Designing a minibinder against a cyclase

The target is a cyclase from the Terrabacteria group, possibly a single domain of it.

Target sequence: MTFMLTRIQVGDYDAWKPMFDKDEPGARGSAKGYRILRSVDNPGEVTLLIEFASVDDAKVGRERLLASGVLDRFADKDLPKIVEEAEAHTY

Starting binder: SRLRRRIRRAIRRFIRLLRRAYRRFLRRAEENGGEPSEEDIEDFIIEVPFLTSMFLFAIRKALAAASQ

In silico complex, binder last:
């Protein structure tokens, strides 16, 4: 599985979520799905896992996101990384 | 002071982001024959409260740091 991984301090999650849903940059246009993970101790901090079919699709999504400038709204963030699942295990 | 500097930075960032959002709204209206579409209005209505929430978050964080 291929993901675009992004950590962002969004502050007020409920104020941010409608903007995420709009996907104005079209960064998720070819995405297969996503998961939003919220920090338990800091619920305004989100980690986004956006799944793509391939690394090339994820690179296109990242380019759209970066070029749009929407991440400039956030001062506390990690820029998007493209990652592949190396292992998954259930205990 | 460190508090004063953090508050001024938050204010300047908030104003800059609001102006950018407003300019984008005006540009889209011009591209649509001089009137904003319902979608453009909705996008602006969603963004302004969000930018306000980020500003307030920055202010609360600065105040919390100063009270330690």
């Amino acid at each position: 599985m291929t993901f675009m991984l992004t950590r962002i301090q969004v502050g007020d999650y409920d104020a941010w979520k409608p903007m995420f849903d709009k996907d104005e940059p079209g960064a998720r246009g070819s995405a297969k799905g996503y998961r939003i993970l919220r920090s338990v101790d800091n619920p305004g901090e989100v980690t986004l896992l956006i799944e793509f079919a391939s690394v090339d699709d994820a690179k296109v999504g990242r380019e759209r996101l970066l070029a749009s400038g929407v991440l400039d709204r956030f001062a506390d963030k990690d820029l998007p990384k493209i990652v592949e699942e190396a292992e998954a295990h259930t205990y | 002071s460190r508090l004063r500097r953090r508050i001024r930075r938050a204010i300047r960032r908030f104003i800059r982001l609001l102006r950018r959002a407003y300019r984008r709204f005006l540009r889209r209206a011009e591209e649509n024959g001089g009137e904003p579409s319902e979608e453009d209005i909705e996008d602006f209505i969603i963004e302004v409260p969000f930018l306000t929430s980020m500003f307030l978050f920055a202010i609360r964080k600065a105040l919390a740091a100063a009270s330690q």

All structures and effects described here come from a predictive model, and real binding may differ.

Mutant 1. Here Arg13Glu + Met54Trp is examined. In the binder, Arg13 (helix 1) hydrogen-bonds to the backbone of target Asp72, and Met54 (helix 2) rests on target Val10. Predicted binding is greatly diminished, and no reliable complex emerges. Glutamate may be repelled by Asp72, or tryptophan may be too bulky; the pairing leaves this open.

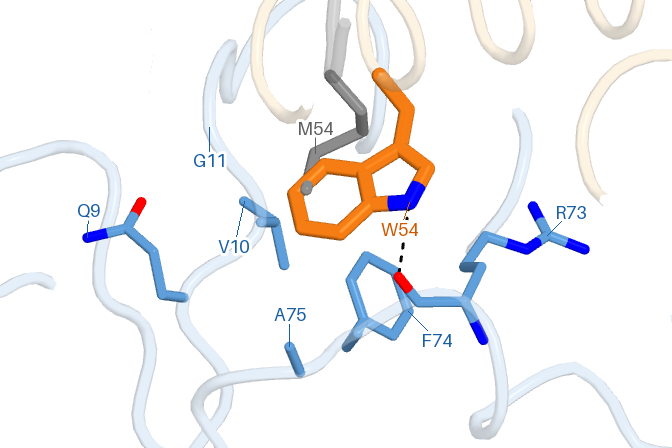
Met54Trp near target Val10 and Phe74, with the old side chain gray, the new one orange and target residues blue. These views use one predicted model apiece and draw its polar contacts as dashes; only those that persist from model to model count as bonds in the text.

Mutant 2. Arg28Asn + Phe57Ser replaces a helix 1 salt bridge to target Glu24 and a helix 2 ring lying against target Gln9 and Gly11. The binder is predicted to hold on far more loosely than the starting design, and cannot be placed with confidence. Asparagine lacks the charge and serine the surface area, so either swap could be responsible.

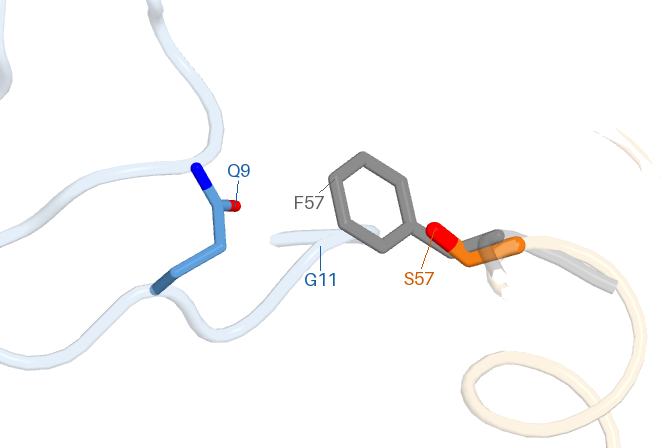
Phe57Ser beside target Gln9 and Gly11.

Mutant 3. Leu51Phe + Met54Gln alters two helix 2 residues that lean on target Arg73 and Val10, respectively. Predicted binding goes down sharply, leaving no dependable structure. The larger ring may crowd Arg73, while polar glutamine may be a poor neighbor for valine.

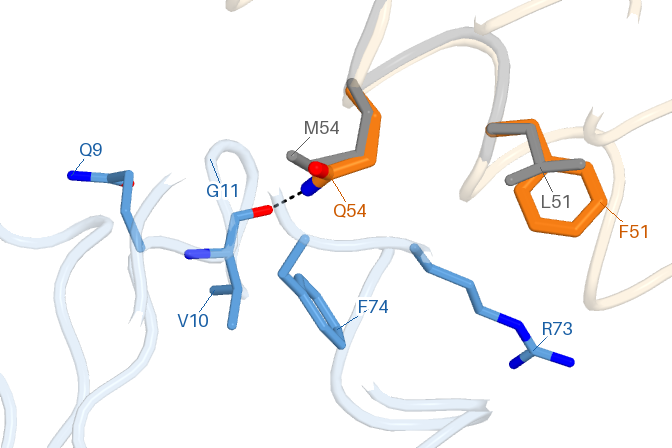
Met54Gln and Leu51Phe near target Val10, Arg73 and Phe74.

Mutant 4. Met54Gln + Ser67Ala again replaces the methionine on target Val10, now with a serine at the binder's end that makes no lasting contact. Its computed binding is judged worse. Gln54 hydrogen-bonds to the backbone of target Val10 and touches Phe74, which apparently does not repay the lost nonpolar packing. The drop is milder than in mutant 3, suggesting that Leu51Phe adds harm there.

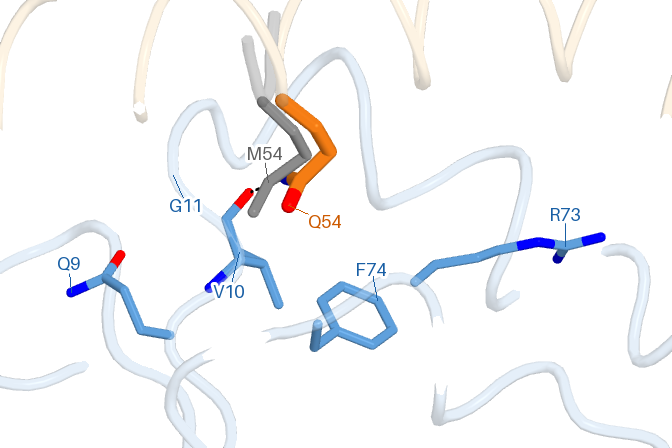
Met54Gln near target Val10 and Phe74.

Mutant 5. Arg13Val + Glu47Arg changes the binder's link to the target Asp72 backbone, along with a helix 2 glutamate that touches target Met19 and pairs with Arg73. Modelled affinity turns out much lower, with no trustworthy arrangement. Valine's side chain cannot hydrogen-bond, and Arg47 would face a like charge; both are plausible causes.

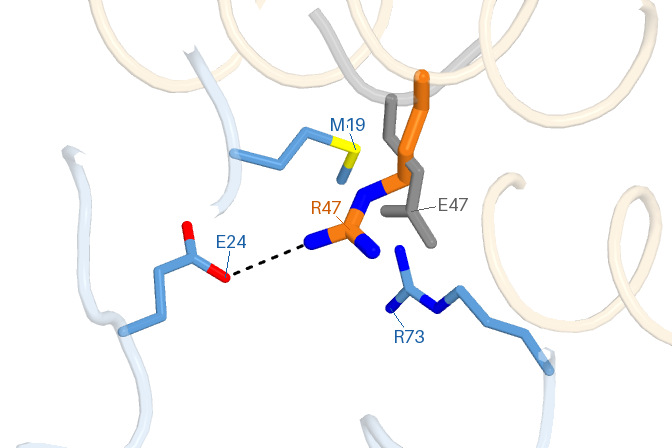
Glu47Arg near target Met19, Glu24 and Arg73.

Mutant 6. Glu42Asn + Phe50Leu acts on helix 2, where Glu42 forms a salt bridge with target Lys22 and Phe50 nestles among target Ala15, Trp16, Met19, Arg73 and Phe74. Expected affinity decreases steeply, and the binder's position becomes uncertain. Leucine may underfill this largely hydrophobic pocket, though a charge is lost too.

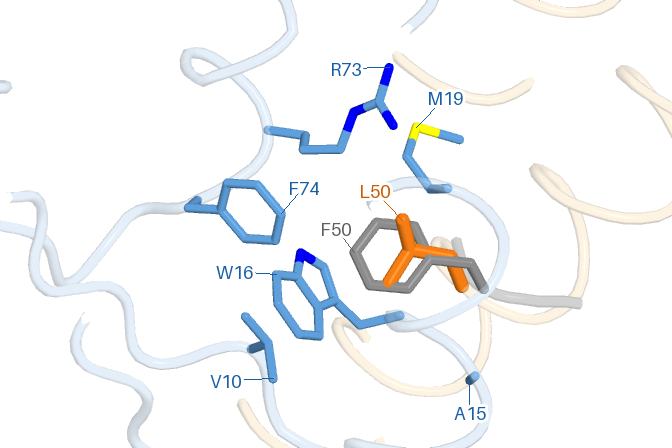
Phe50Leu among target Ala15, Trp16, Met19 and Phe74.

Mutant 7. Here Phe50Leu + Phe57Ser is examined, replacing both the ring in that pocket and the ring over target Gln9 and Gly11. Predicted binding is severely diminished, again without a credible complex. Each swap has now appeared in two large losses, which suggests that the rings matter, although neither is tested alone.

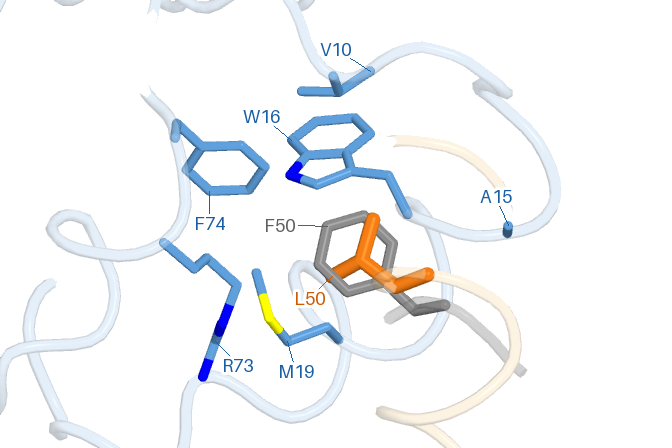
Phe50Leu near target Val10, Trp16 and Phe74.

Mutant 8. Ile11Thr + Met54Tyr changes a helix 1 residue with no regular target contact, plus the methionine on target Val10. The binder is predicted to hold on more tightly, and this mutant becomes the current lead. Thr11 makes no lasting contact either. Tyr54 packs against the target's loop residues Val10 and Phe74 and hydrogen-bonds to the backbones of Gln9 and Ala75. A nonpolar ring with a polar tip plausibly suits this mix of greasy side chains and accessible backbone.

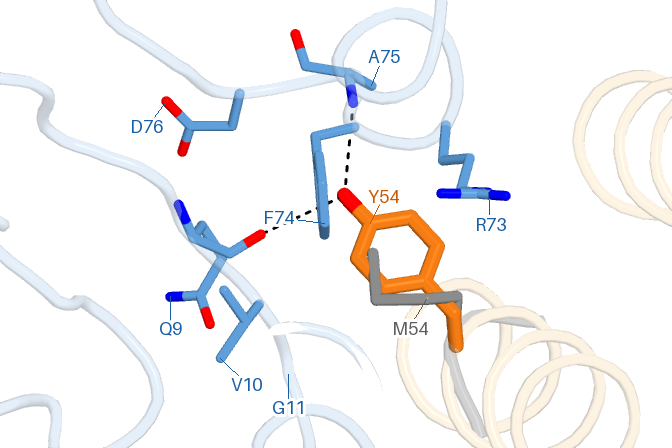
Met54Tyr among target Gln9, Val10, Phe74 and Ala75.

Mutant 9. Leu17Ile + Glu42Met changes a helix 1 leucine lying on target Arg73 and the glutamate paired with target Lys22. Predicted binding stays about level, and neither swap is kept. Ile17 touches target Asp72 as well as Arg73, while Met42 loses contact. Binder Tyr54 drops its bond to target Gln9, and binder Arg13 and Glu47 approach like charges on target Lys77 and Glu24. The Glu42 salt bridge seems dispensable, unless Ile17 compensates.

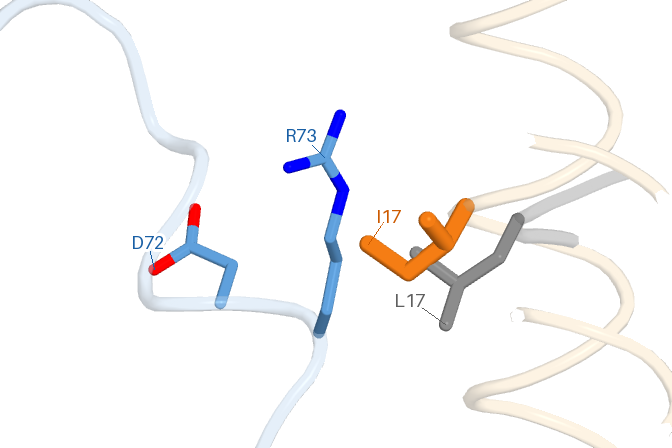
Leu17Ile beside target Asp72 and Arg73.

Mutant 10. Tyr54Gln alone replaces the ring that touches target Val10 and Phe74 and bonds to the Gln9 and Ala75 backbones. Its modelled binding is judged worse than the current lead's. Gln54 offers only a hydrogen bond to the target's Val10 backbone. As mutant 4 also suggests, hydrogen bonding without good packing seems insufficient here.

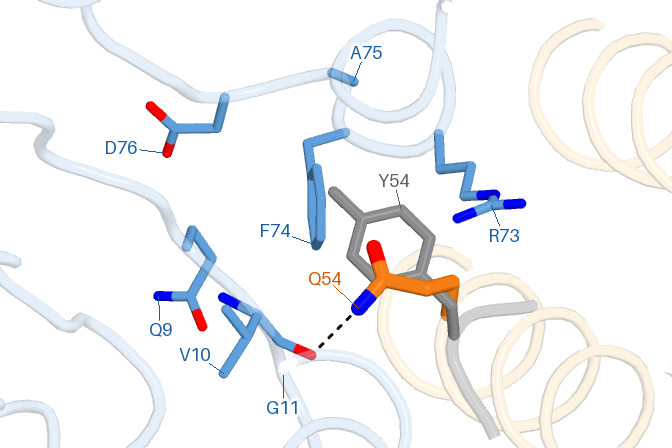
Tyr54Gln among target Gln9, Val10, Phe74 and Ala75.

Mutant 11. Arg20Gln + Ile46Met changes a helix 1 arginine near the like-charged target Arg73, and a helix 2 isoleucine set against Pro18, Met19 and Lys22 on a target helix. Computed affinity turns out lower. Gln20 has no persistent contact, Met46 keeps only Pro18 and Met19, and binder Glu42 loses its salt bridge to Lys22. Branched isoleucine may support Lys22 better than flexible methionine, but the swaps are not separated.

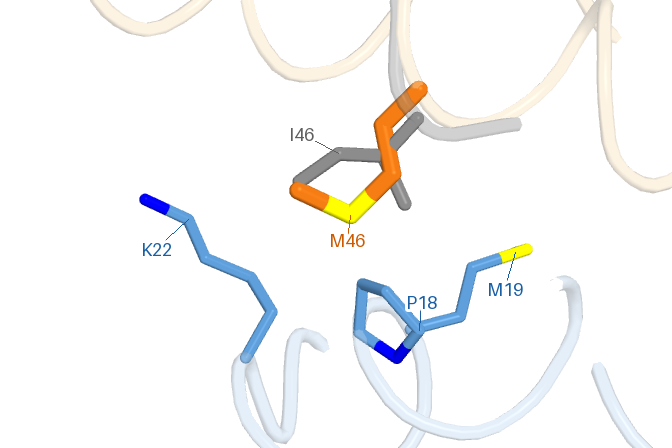
Ile46Met against target Pro18, Met19 and Lys22.

Mutant 12. Pro49Asn replaces a helix 2 proline that has no consistent contact with the target. Predicted affinity increases, and the swap joins the current lead. Asn49 only grazes target Ala15, while binder Arg13 gains a hydrogen bond to the backbone of target Phe74. Proline cannot donate a helical backbone hydrogen bond, so removing it may steady the helix beside binder Phe50.

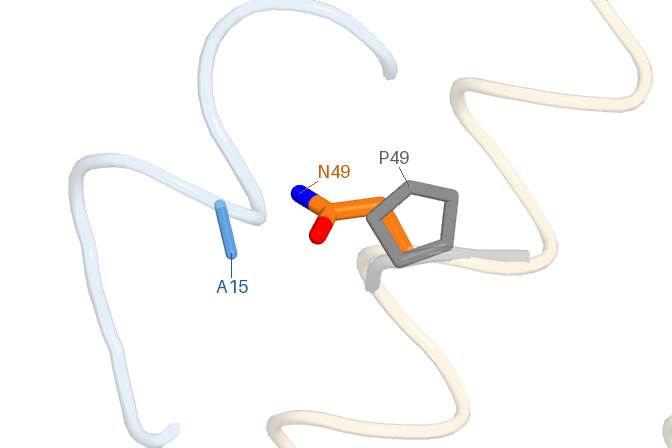
Pro49Asn near target Ala15.

Mutant 13. Here Glu47Gln + Tyr54Ile is examined. Binder Glu47 lies against target Arg73 and pairs with it, but also sits near the acidic Glu24; binder Tyr54 contacts target Val10, Phe74 and the Ala75 backbone. Expected binding is greatly diminished, and no convincing complex forms. Isoleucine lacks tyrosine's reach and hydroxyl, a likely cost, though Gln47 may contribute.

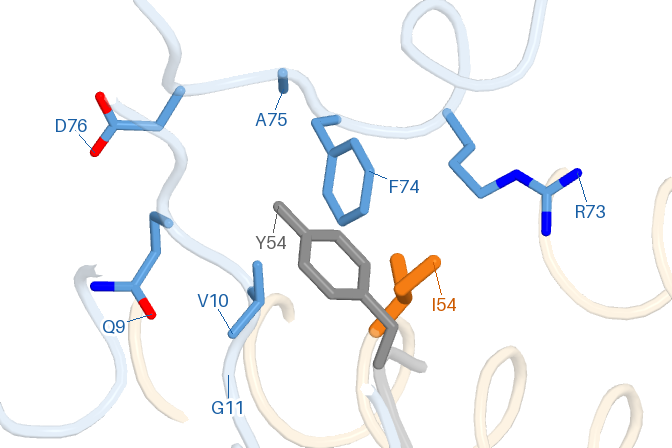
Tyr54Ile near target Val10, Phe74 and Ala75.

Mutant 14. Ile45Leu + Glu47Leu changes a helix 2 isoleucine without steady target contact, and the same glutamate between target Arg73 and Glu24. The binder is predicted to grip more tightly than the current lead, and both swaps are carried forward. Leu45 still makes no regular contact. Leu47 lies along Arg73, giving up the salt bridge but escaping repulsion from Glu24. Binder Arg20 and Arg24 no longer sit close to Arg73, though Arg20 loses a hydrogen bond to the target's Gly69 backbone. Less charge conflict may explain the gain, but Leu45 could also help.

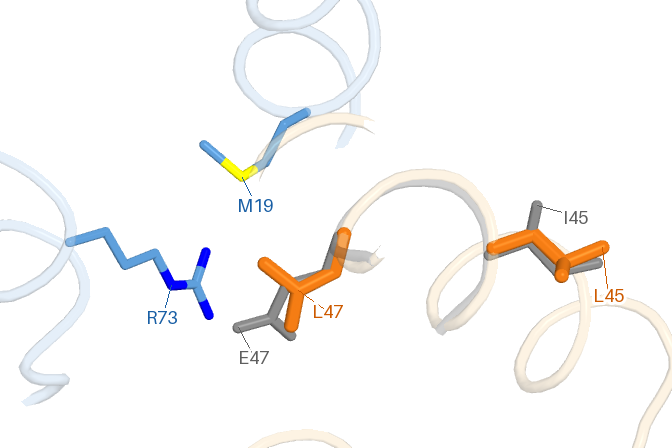
Glu47Leu and Ile45Leu, with target Met19 and Arg73.

Mutant 15. Arg23Glu reverses the charge of a helix 1 residue that does not regularly meet the target. Predicted binding stays put, and the swap is left out. Glu23 is equally uninvolved, which probably explains the tolerance.

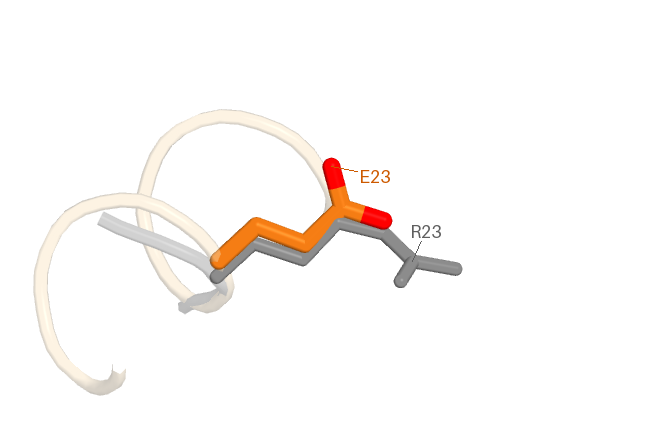
Arg23Glu, with no target residue near enough to show.

Mutant 16. Arg23Glu + Lys61Gln repeats that reversal and changes a helix 2 lysine that just brushes Asp76, on a target strand. Its computed binding is judged roughly equivalent, and the current lead stands. Neither new residue holds a target contact. Since Arg23Glu alone has little effect, the Lys61 contact appears to add little.

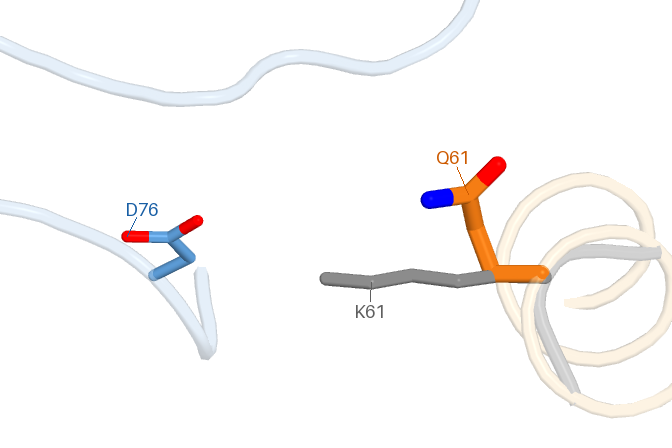
Lys61Gln near target Asp76.

The best design is mutant 14, carrying Ile11Thr + Ile45Leu + Glu47Leu + Pro49Asn + Met54Tyr. Its interface is modelled with confidence, and its predicted binding far exceeds the starting design's.

Final binder: SRLRRRIRRATRRFIRLLRRAYRRFLRRAEENGGEPSEEDIEDFLILVNFLTSYFLFAIRKALAAASQ

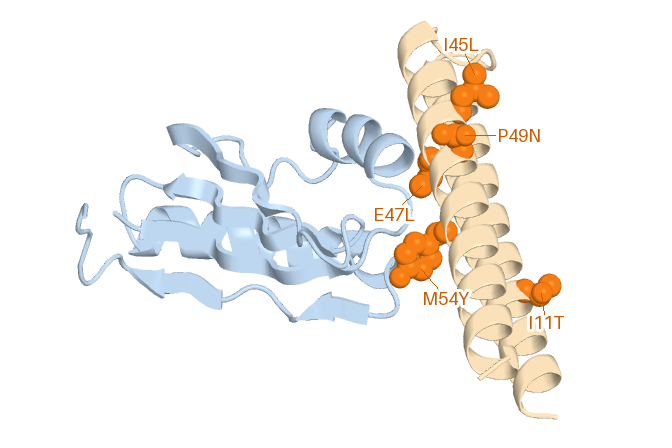
The final complex, with the target pale blue, the binder pale orange and side chains that differ from the start as orange spheres.

The predictions favor a row of aromatic side chains on binder helix 2: Phe50 among target Ala15, Trp16, Met19 and Phe74; Tyr54 on Val10 and Phe74, bonding to the Gln9 and Ala75 backbones; and Phe57 over Gln9 and Gly11. Aliphatic residues flank them, with Ile46 on target Pro18, Met19 and Lys22, and Leu17 and Leu47 on target Arg73.

Around this core, the favored design uses binder Arg13 to reach the target's Asp72 and Phe74 backbones. Binder Arg20 and Arg24 pair with target Asp72 and Glu24, and binder Glu42 and Asp43 with target Lys22.

The predictions argue most directly against proline at binder position 49 and glutamine at 54. Evidence from paired swaps also warns against shrinking Phe50 or Phe57, replacing Arg13, enlarging Leu51, or placing like charges near target Arg73 and Glu24.